Scientist: The target is a PaaI family thioesterase from Nocardiaceae.

Target sequence: MRGVVQGGLIVAFADRALGSLALETTLTENMSTVQLNMSFVMPLRVGDFLIARPRVVRRTASLVFADTDLTADDHMIATATGVFKILARTPSAARRIEVLDNIGIPCR

Starting minibinder: MSEEEKELLERIIKKMKKYIKEFRKEGFKPVGIFIIGAPEDDEEPQAFMIFGFKNKDGKLTFLANPGWEEELQEILEELAEEQ

In silico complex, binder last:
């Protein structure tokens, strides 16, 4: 019989998936997890594939709210919601784009 | 490796290839491999290798199967060469 995957690894999977979405959506280099909420519905067994397709629920200037289902073979294993803080670090390219937008010139 | 473990591994590889083909049909391409492991003082520490995919619209999909990281990484590398 195949063993059950530890819940902490499923939490880490969810945090990575939601955090990666937060970074991608904001085009930032850094953010931190403020909150991660998990609801475990069914056990995940070794040999099953866990899949997440995270989505942004809401984005503000400093926060990303995201959630995802965590599924195996189209069965619900868990749900996750997260809140991520965008760390205020501006790349040089982003600063130049902001300056051009302020004077109405499209960035390249 | 026991006969049961060989059969499990074969099923895992076949299923991973099926998922990756499905993701590619949806326009997803691999963008990263993330390793999550919290070694325990037990006999079988668990590590989690997470494969990330992104499509042209910026949507993300993640896939993981604990316990078979080397085999899954090889499959992902083969698919990345197809571009």
């Amino acid at each position: 019989m195949r063993g059950v995957v530890q819940g902490g690894l499923i939490v880490a999977f969810a945090d990575r998936a939601l955090g990666s979405l937060a970074l991608e959506t904001t085009l930032t280099e850094n953010m931190s997890t403020v909150q991660l909420n998990m609801s475990f519905v069914m056990p995940l067994r070794v040999g099953d594939f866990l899949i997440a397709r995270p989505r942004v629920v809401r984005r503000t200037a400093s926060l990303v709210f995201a959630d995802t289902d965590l599924t195996a073979d189209d069965h619900m294993i868990a749900t996750a919601t997260g809140v991520f803080k965008i760390l205020a670090r501006t790349p040089s390219a982003a600063r130049r784009i902001e300056v051009l937008d302020n004077i109405g010139i499209p960035c390249r | 490796m026991s006969e049961e473990e060989k059969e499990l591994l074969e099923r895992i590889i076949k299923k991973m290839k099926k998922y990756i083909k499905e993701f590619r049909k949806e326009g997803f391409k691999p963008v990263g491999i993330f390793i999550i492991g919290a070694p325990e003082d037990d006999e079988e520490p668990q590590a989690f290798m997470i494969f990330g995919f992104k499509n042209k619209d910026g949507k993300l999909t993640f896939l993981a199967n604990p316990g078979w990281e080397e085999e899954l990484q090889e499959i992902l590398e083969e698919l990345a060469e197809e571009q």

Every structure and binding change here comes from computer prediction rather than laboratory measurement.

The first mutant combines F23L, F34Y and L60E. The binder's Phe23 rests on the target's Ile51, Phe34 on Arg16, and Leu60 on Ser20 and Leu21. What is the predicted verdict: tighter, looser or the same binding?

Colleague: Looser, with no reliable placement on the target. Glu60 might be repelled by the target's nearby Glu24, but the three mutations can't be judged separately. The starting design remains the incumbent, the best so far.

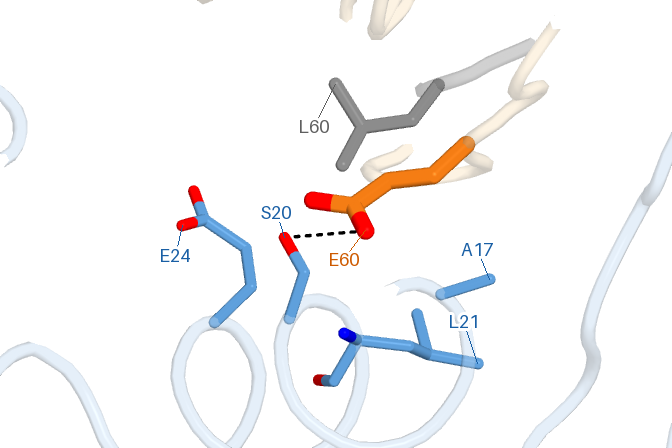
L60E near the target's Ala17, Ser20, Leu21 and Glu24, with the old side chain gray, the new one orange and target residues blue. These views use one predicted model apiece and draw its polar contacts as dashes; a bond that most other predictions lack is treated as absent in the text.

Scientist: In the binder's first helix, Lys15 lies against the target's Phe49 and forms a salt bridge with Asp73. Does predicted binding get worse or better with K15L?

Colleague: Worse, most likely, and the pose becomes uncertain. Leucine could still cover an aromatic ring, but it has no charge to pair with the aspartate, which may explain the loss.

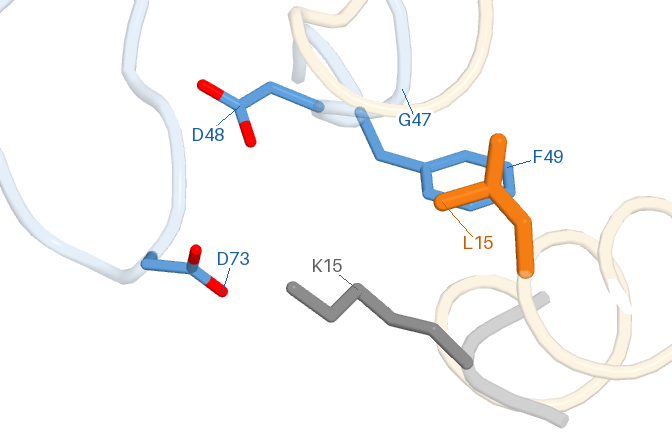
K15L overlaid on the incumbent's pose, beside the target's Gly47, Asp48, Phe49 and Asp73.

Scientist: Next come Y19M, F34W and L60R. The binder's Tyr19 touches the target's Phe49 and Ile51 and hydrogen-bonds to Asp73. Do they enhance predicted binding?

Colleague: No, it is essentially unaltered, so none is kept. Met19 holds the packing without the hydrogen bond, Trp34 stays on Arg16, and Arg60 trades Ser20 for a salt bridge with the target's Glu24. Gains and losses may cancel.

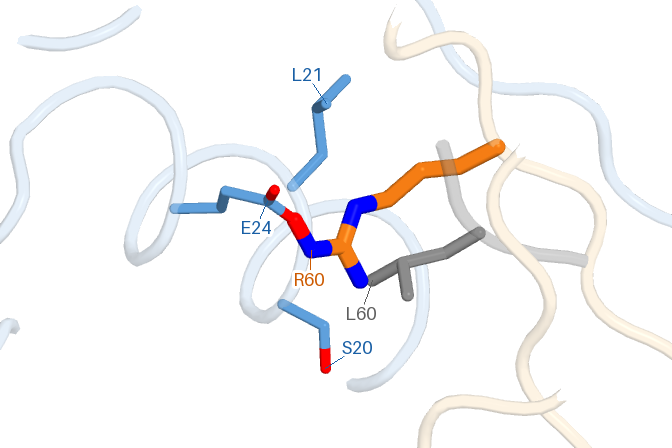
L60R with the target's Ser20, Leu21 and Glu24.

Scientist: Thr61, in the binder's third strand, sits against the target's Arg53. Is binding predicted to be tighter or looser after T61E?

Colleague: Looser, without a dependable pose. Glutamate beside arginine looks attractive, but threonine's branched side chain favors a strand, and losing that may outweigh any charge pairing.

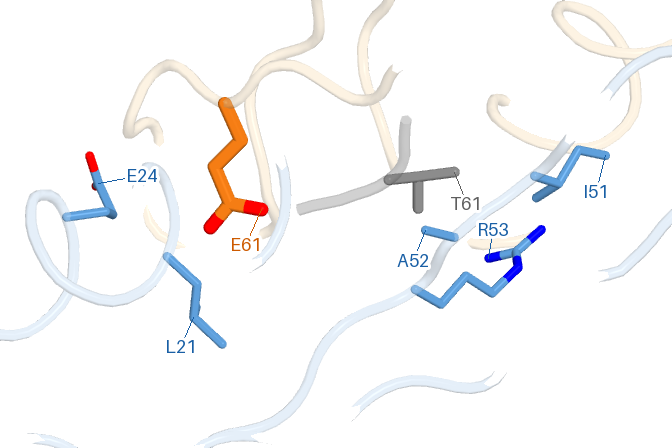
T61E superimposed on the incumbent's pose, with the target's Leu21, Glu24, Ile51, Ala52 and Arg53.

Scientist: Give me the predicted verdict on F34V, which removes the first-strand ring lying on the target's Arg16.

Colleague: About the same, so it isn't adopted. Valine only grazes the target's Arg16, Val99 and Ile103, while the binder's Ile36, Phe48 and Leu76 pick up packing elsewhere. The ring seems dispensable.

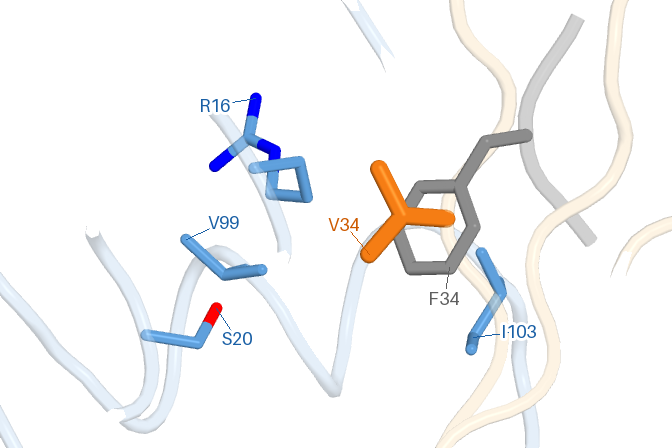
F34V among the target's Arg16, Ser20, Val99 and Ile103.

Scientist: The binder's Leu63, in the third strand, covers the target's Phe49 and Ile51. Should we expect worse or better binding with L63P?

Colleague: Far worse, with no convincing complex. The binder's Phe62 and Ala64, on either side, make backbone hydrogen bonds to the target's Ala52 and Leu50. Proline probably distorts that strand pairing while also removing leucine's hydrophobic cover.

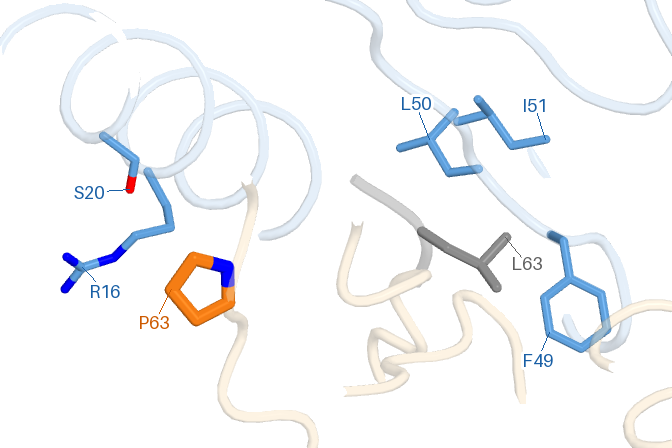
L63P placed on the incumbent's pose, near the target's Arg16, Ser20, Phe49, Leu50 and Ile51.

Scientist: Now K15M, L60A and N65Q together. Lys15 and Leu60 have their original partners, and the binder's Asn65 hydrogen-bonds to the backbone of the target's Gly47 and Asp48, also touching Phe49. Is predicted binding enhanced?

Colleague: No, it is reduced, and the placement is unreliable. Methionine lacks the charge, alanine offers less surface, and glutamine may overreach the backbone. Any of these could be responsible.

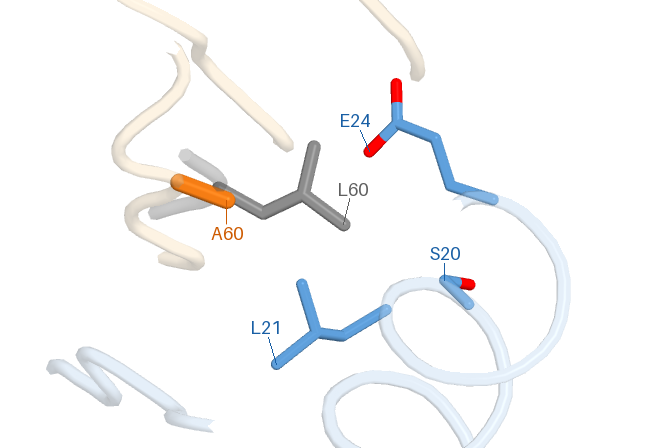
L60A beside the target's Ser20, Leu21 and Glu24.

Scientist: Ile50, in the binder's second strand, meets Phe13 and Arg16 on a target helix. Tighter or looser in the prediction after I50K?

Colleague: Much looser, and no pose is trustworthy. Lysine would bring a positive charge against an aromatic ring and close to an arginine, where a hydrophobic side chain presumably fits better.

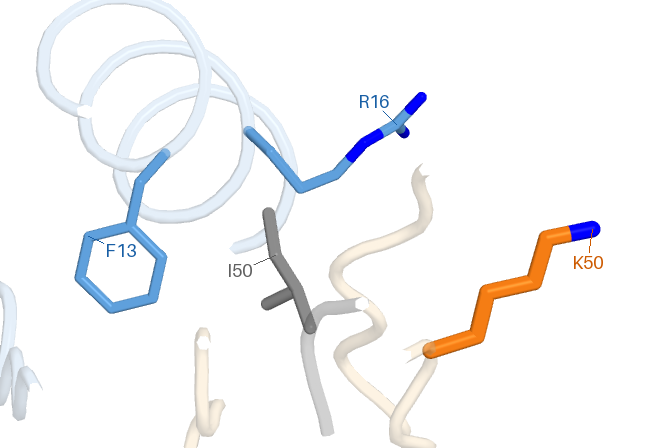
I50K laid over the incumbent's pose, with the target's Phe13 and Arg16.

Scientist: Then K15Y, Q46S and N65R. Alongside changes at Lys15 and Asn65, this replaces the binder's loop residue Gln46, which touches the target's Leu9 and hydrogen-bonds to the backbone of Gln6. Your predicted verdict?

Colleague: Looser, with the binding mode unresolved. All three replace residues making polar contacts, so the cause can't be assigned to one.

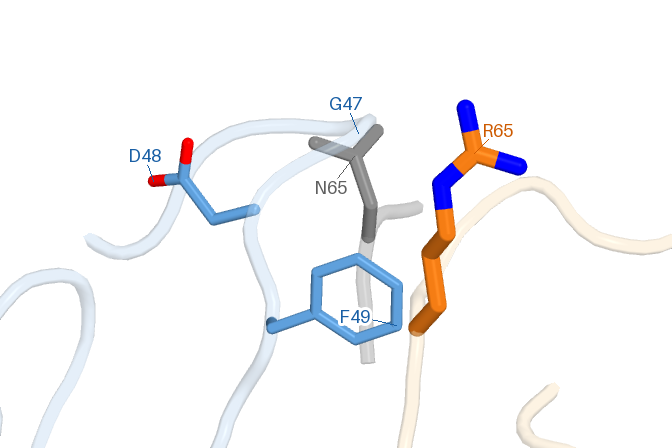
N65R by the target's Gly47, Asp48 and Phe49.

Scientist: Pro66 ends the binder's third strand, against the target's Val5. Is binding expected to get worse or better with P66A?

Colleague: Better, most likely, making this the new incumbent. Ala66 still touches Val5 and adds a backbone hydrogen bond with the target's Gly47. Unlike proline, alanine has an amide hydrogen to donate, which plausibly extends the strand pairing. Other contacts shift too: the binder's Phe48 reaches the target's Leu44, while Ile50 leaves Arg16.

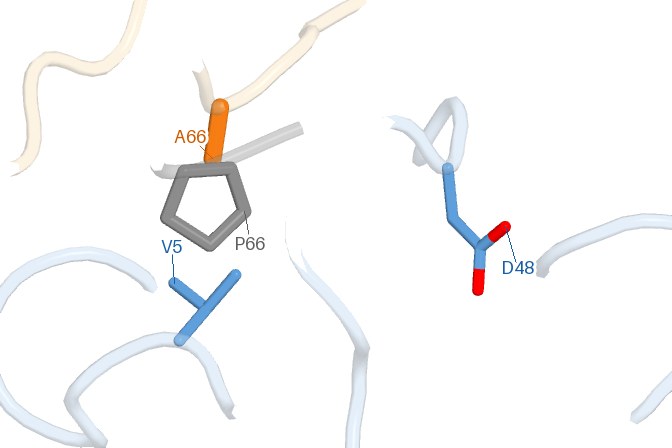
P66A with the target's Val5 and Asp48.

Scientist: Back to the binder's Lys15, with its target partners Phe49 and Asp73. Does K15R enhance predicted binding?

Colleague: No, it is about unchanged, and lysine stays. Arginine preserves both the packing and the salt bridge. Since leucine fares worse, a long, positive side chain seems to suit this spot.

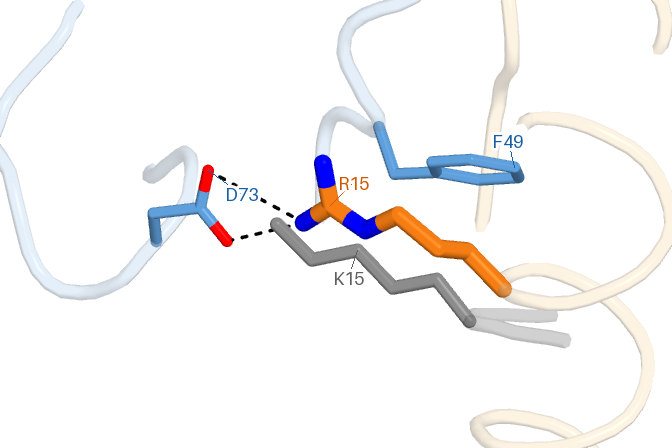
K15R next to the target's Phe49 and Asp73.

Scientist: Asp57, in a binder loop, has no consistent contact with the target. Is the prediction tighter or looser after D57E?

Colleague: Neither, really, so it is dropped. Glutamate makes no lasting contact either, as you might expect of a conservative swap off the interface. The binder's Leu8 now touches the target's Arg2, to no clear benefit.

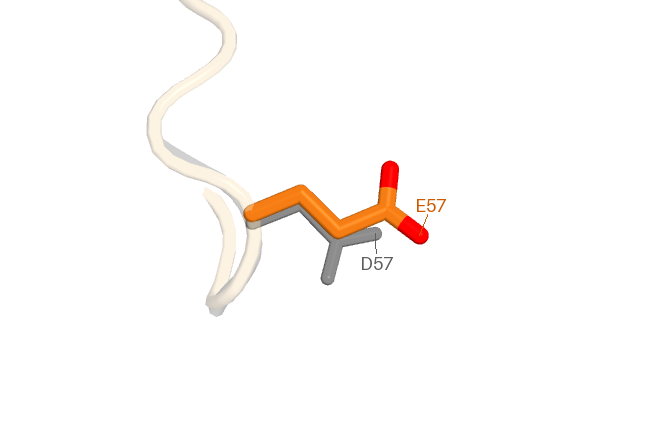
D57E, with no target residue near enough to draw.

Scientist: The binder's Ala64 touches the target's Phe13 and pairs with the backbone of Leu50. What verdict is predicted for A64Y?

Colleague: Much the same, and alanine stays. Tyrosine keeps those contacts and adds packing on Leu50, but the pose shifts and the binder's Gln46 loses its hydrogen bonds to the target's Val4 and Gln6. Making room for the ring may cost what it gains.

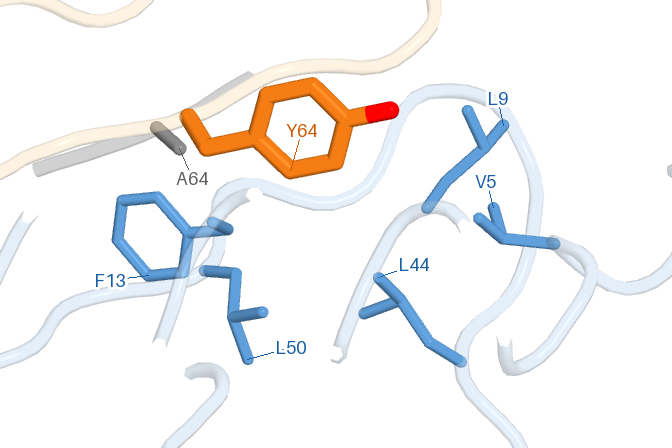
A64Y among the target's Val5, Leu9, Phe13, Leu44 and Leu50.

Scientist: Now L60A alone, shortening the third-strand leucine that lies on the target's Ser20 and Leu21. Worse or better predicted binding?

Colleague: Worse, most likely. Alanine merely brushes the target's Leu21, Ala52, Arg53 and Pro54. The position apparently needs enough length to reach the target helix, which arginine also has in the earlier, neutral combination.

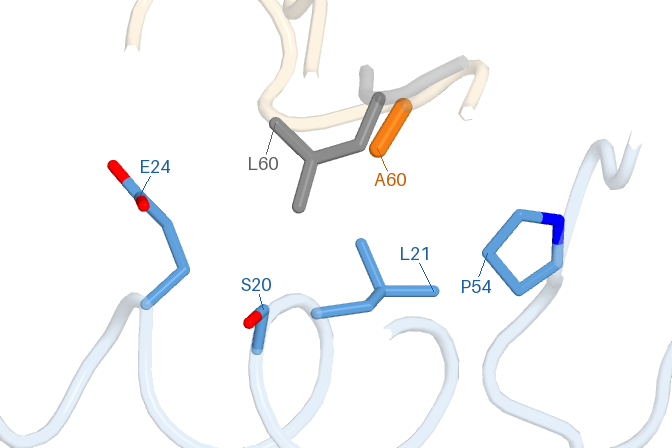
L60A near the target's Ser20, Leu21, Glu24 and Pro54.

Scientist: Take F48W, I50L and G58H. The binder's Phe48 nestles among the target's Val5, Leu9, Ile10, Phe13, Leu44 and Leu50. Ile50 touches Phe13, and Gly58 skims Glu24. Do these enhance predicted binding?

Colleague: No, they reduce it sharply, leaving no credible pose. Tryptophan may be too large for that pocket, though the other mutations could contribute just as much.

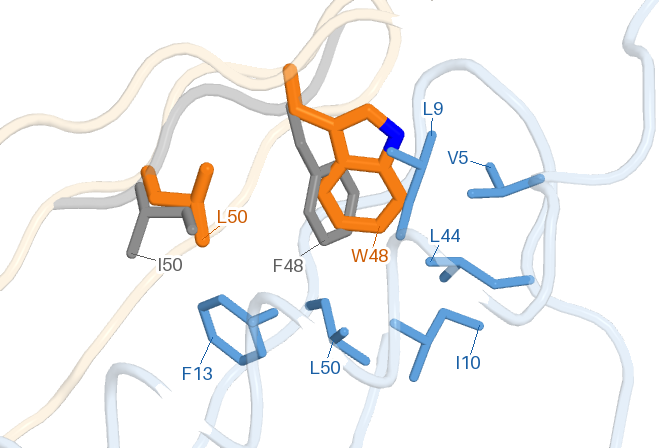
F48W and I50L with the target's Val5, Leu9, Ile10, Phe13, Leu44 and Leu50.

Scientist: The binder's Phe34 currently lies against the target's Arg16 and Val99. Tighter or looser predicted binding after F34E?

Colleague: Tighter, and it joins Ala66 in the incumbent. Glutamate stays against Arg16 and forms a salt bridge with it, while the binder's Gln46 gains packing on the target's Val5 and Gln6. With valine neutral here, the benefit probably comes from complementary charge.

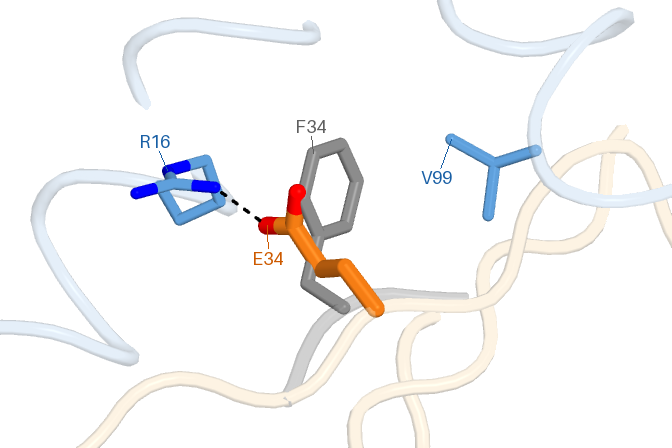
F34E with the target's Arg16 and Val99.

Scientist: The binder's Asn65 hydrogen-bonds to the backbone of the target's Gly47 and Asp48 and touches Phe49. Give the predicted verdict on N65T.

Colleague: Tighter, so it is carried forward. Threonine retains the Asp48 bond and the Phe49 contact, yet both it and the binder's Ala66 lose their bonds to Gly47. The contacts don't explain the gain, though threonine's preference for strands might.

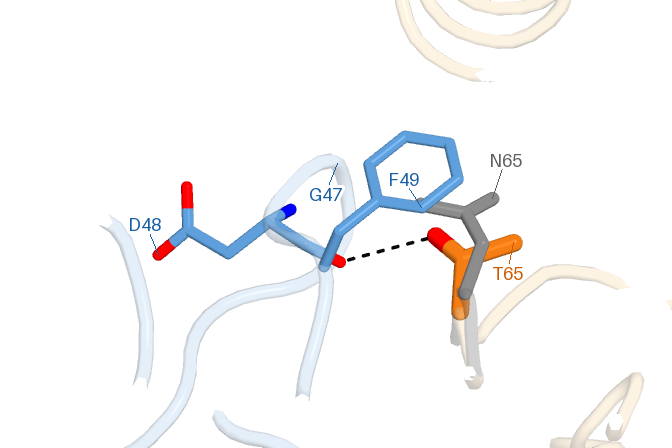
N65T alongside the target's Gly47, Asp48 and Phe49.

Scientist: Phe23, in the binder's first helix, rests on the target's Ile51. Is the prediction worse or better with F23Q?

Colleague: Far worse. Glutamine leaves Ile51 and only brushes the target's Arg53, and the binder's Glu26 loses its salt bridge to that arginine. The ring probably both covers a hydrophobic patch and helps position the helix.

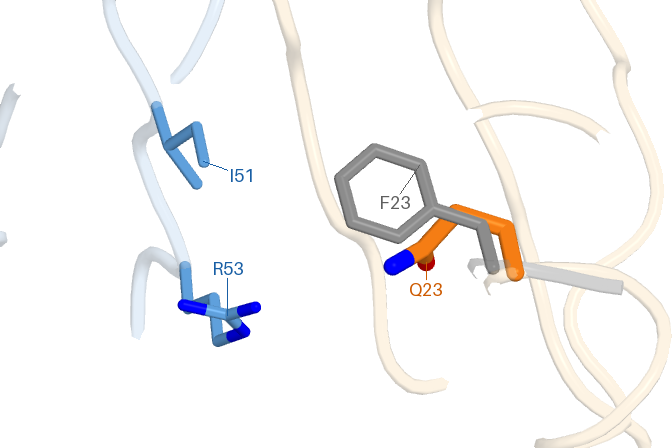
F23Q near the target's Ile51 and Arg53.

Scientist: Consider L8F, M16T and T61V. The binder's Leu8 hardly reaches the target's Val46 and Gly47, Met16 touches Phe49, and Thr61 lies on Arg53. Is predicted binding enhanced?

Colleague: Yes, and all three are kept. Phe8 settles against the target's Arg2, Val46 and Gly47, while Thr16 and Val61 hold their predecessors' contacts. The larger ring may fill a gap, and valine keeps the branching that glutamate lacks, but no mutation can be credited individually.

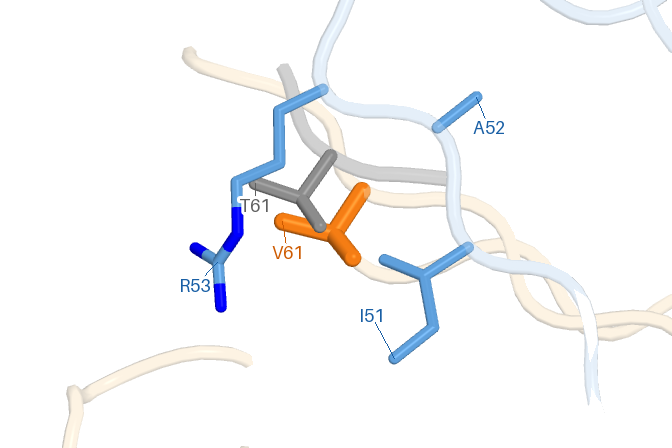
T61V with the target's Ile51, Ala52 and Arg53.

Scientist: Which design comes out best overall?

Colleague: That last mutant, carrying L8F, M16T, F34E, T61V, N65T and P66A. It has a confidently modelled interface and is predicted to bind far better than the start.

Final sequence: MSEEEKEFLERIIKKTKKYIKEFRKEGFKPVGIEIIGAPEDDEEPQAFMIFGFKNKDGKLVFLATAGWEEELQEILEELAEEQ

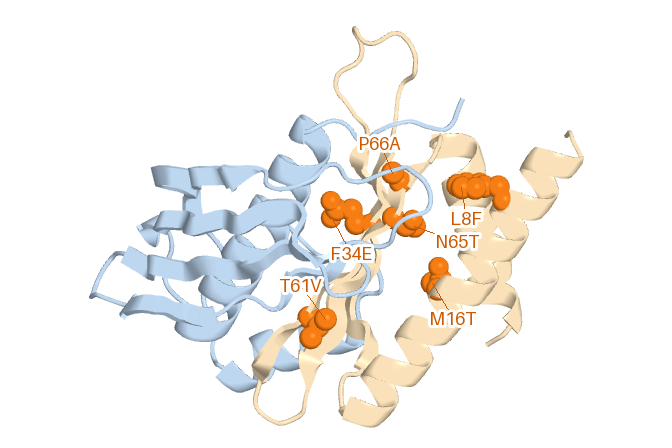
The final complex, with the target pale blue, the binder pale orange and side chains that differ from the start as orange spheres.

Scientist: So what does this target want from a binder?

Colleague: The predictions favor a binder strand paired with the target's Leu50 and Ala52, through the backbone of Phe62 and Ala64. Along that strand they favor a side chain with leucine's reach at 60, branched valine or threonine at 61, leucine at 63, threonine at 65, and alanine over proline at 66.

Hydrophobic packing surrounds it. The binder's Phe48, Ile50 and Phe62 gather around the target's Phe13, while Tyr19, Phe23 and Leu63 cover the patch formed by Phe49 and Ile51. Phenylalanine at binder position 8 may extend that coverage, though it appears only in combination.

At the edges, the predictions favor glutamate at binder position 34, facing the target's Arg16, and the final model also pairs the binder's Glu26 with Arg53 and Lys54 with Glu24. Lysine or arginine looks preferable at binder position 15, although its bridge to the target's Asp73 is absent from the final model.

They most strongly disfavor proline within the paired strand, lysine at binder position 50 and glutamine in place of Phe23. Extra bulk at 64 brings no predicted gain, and an opposite charge nearby is no guarantee of one, as T61E shows.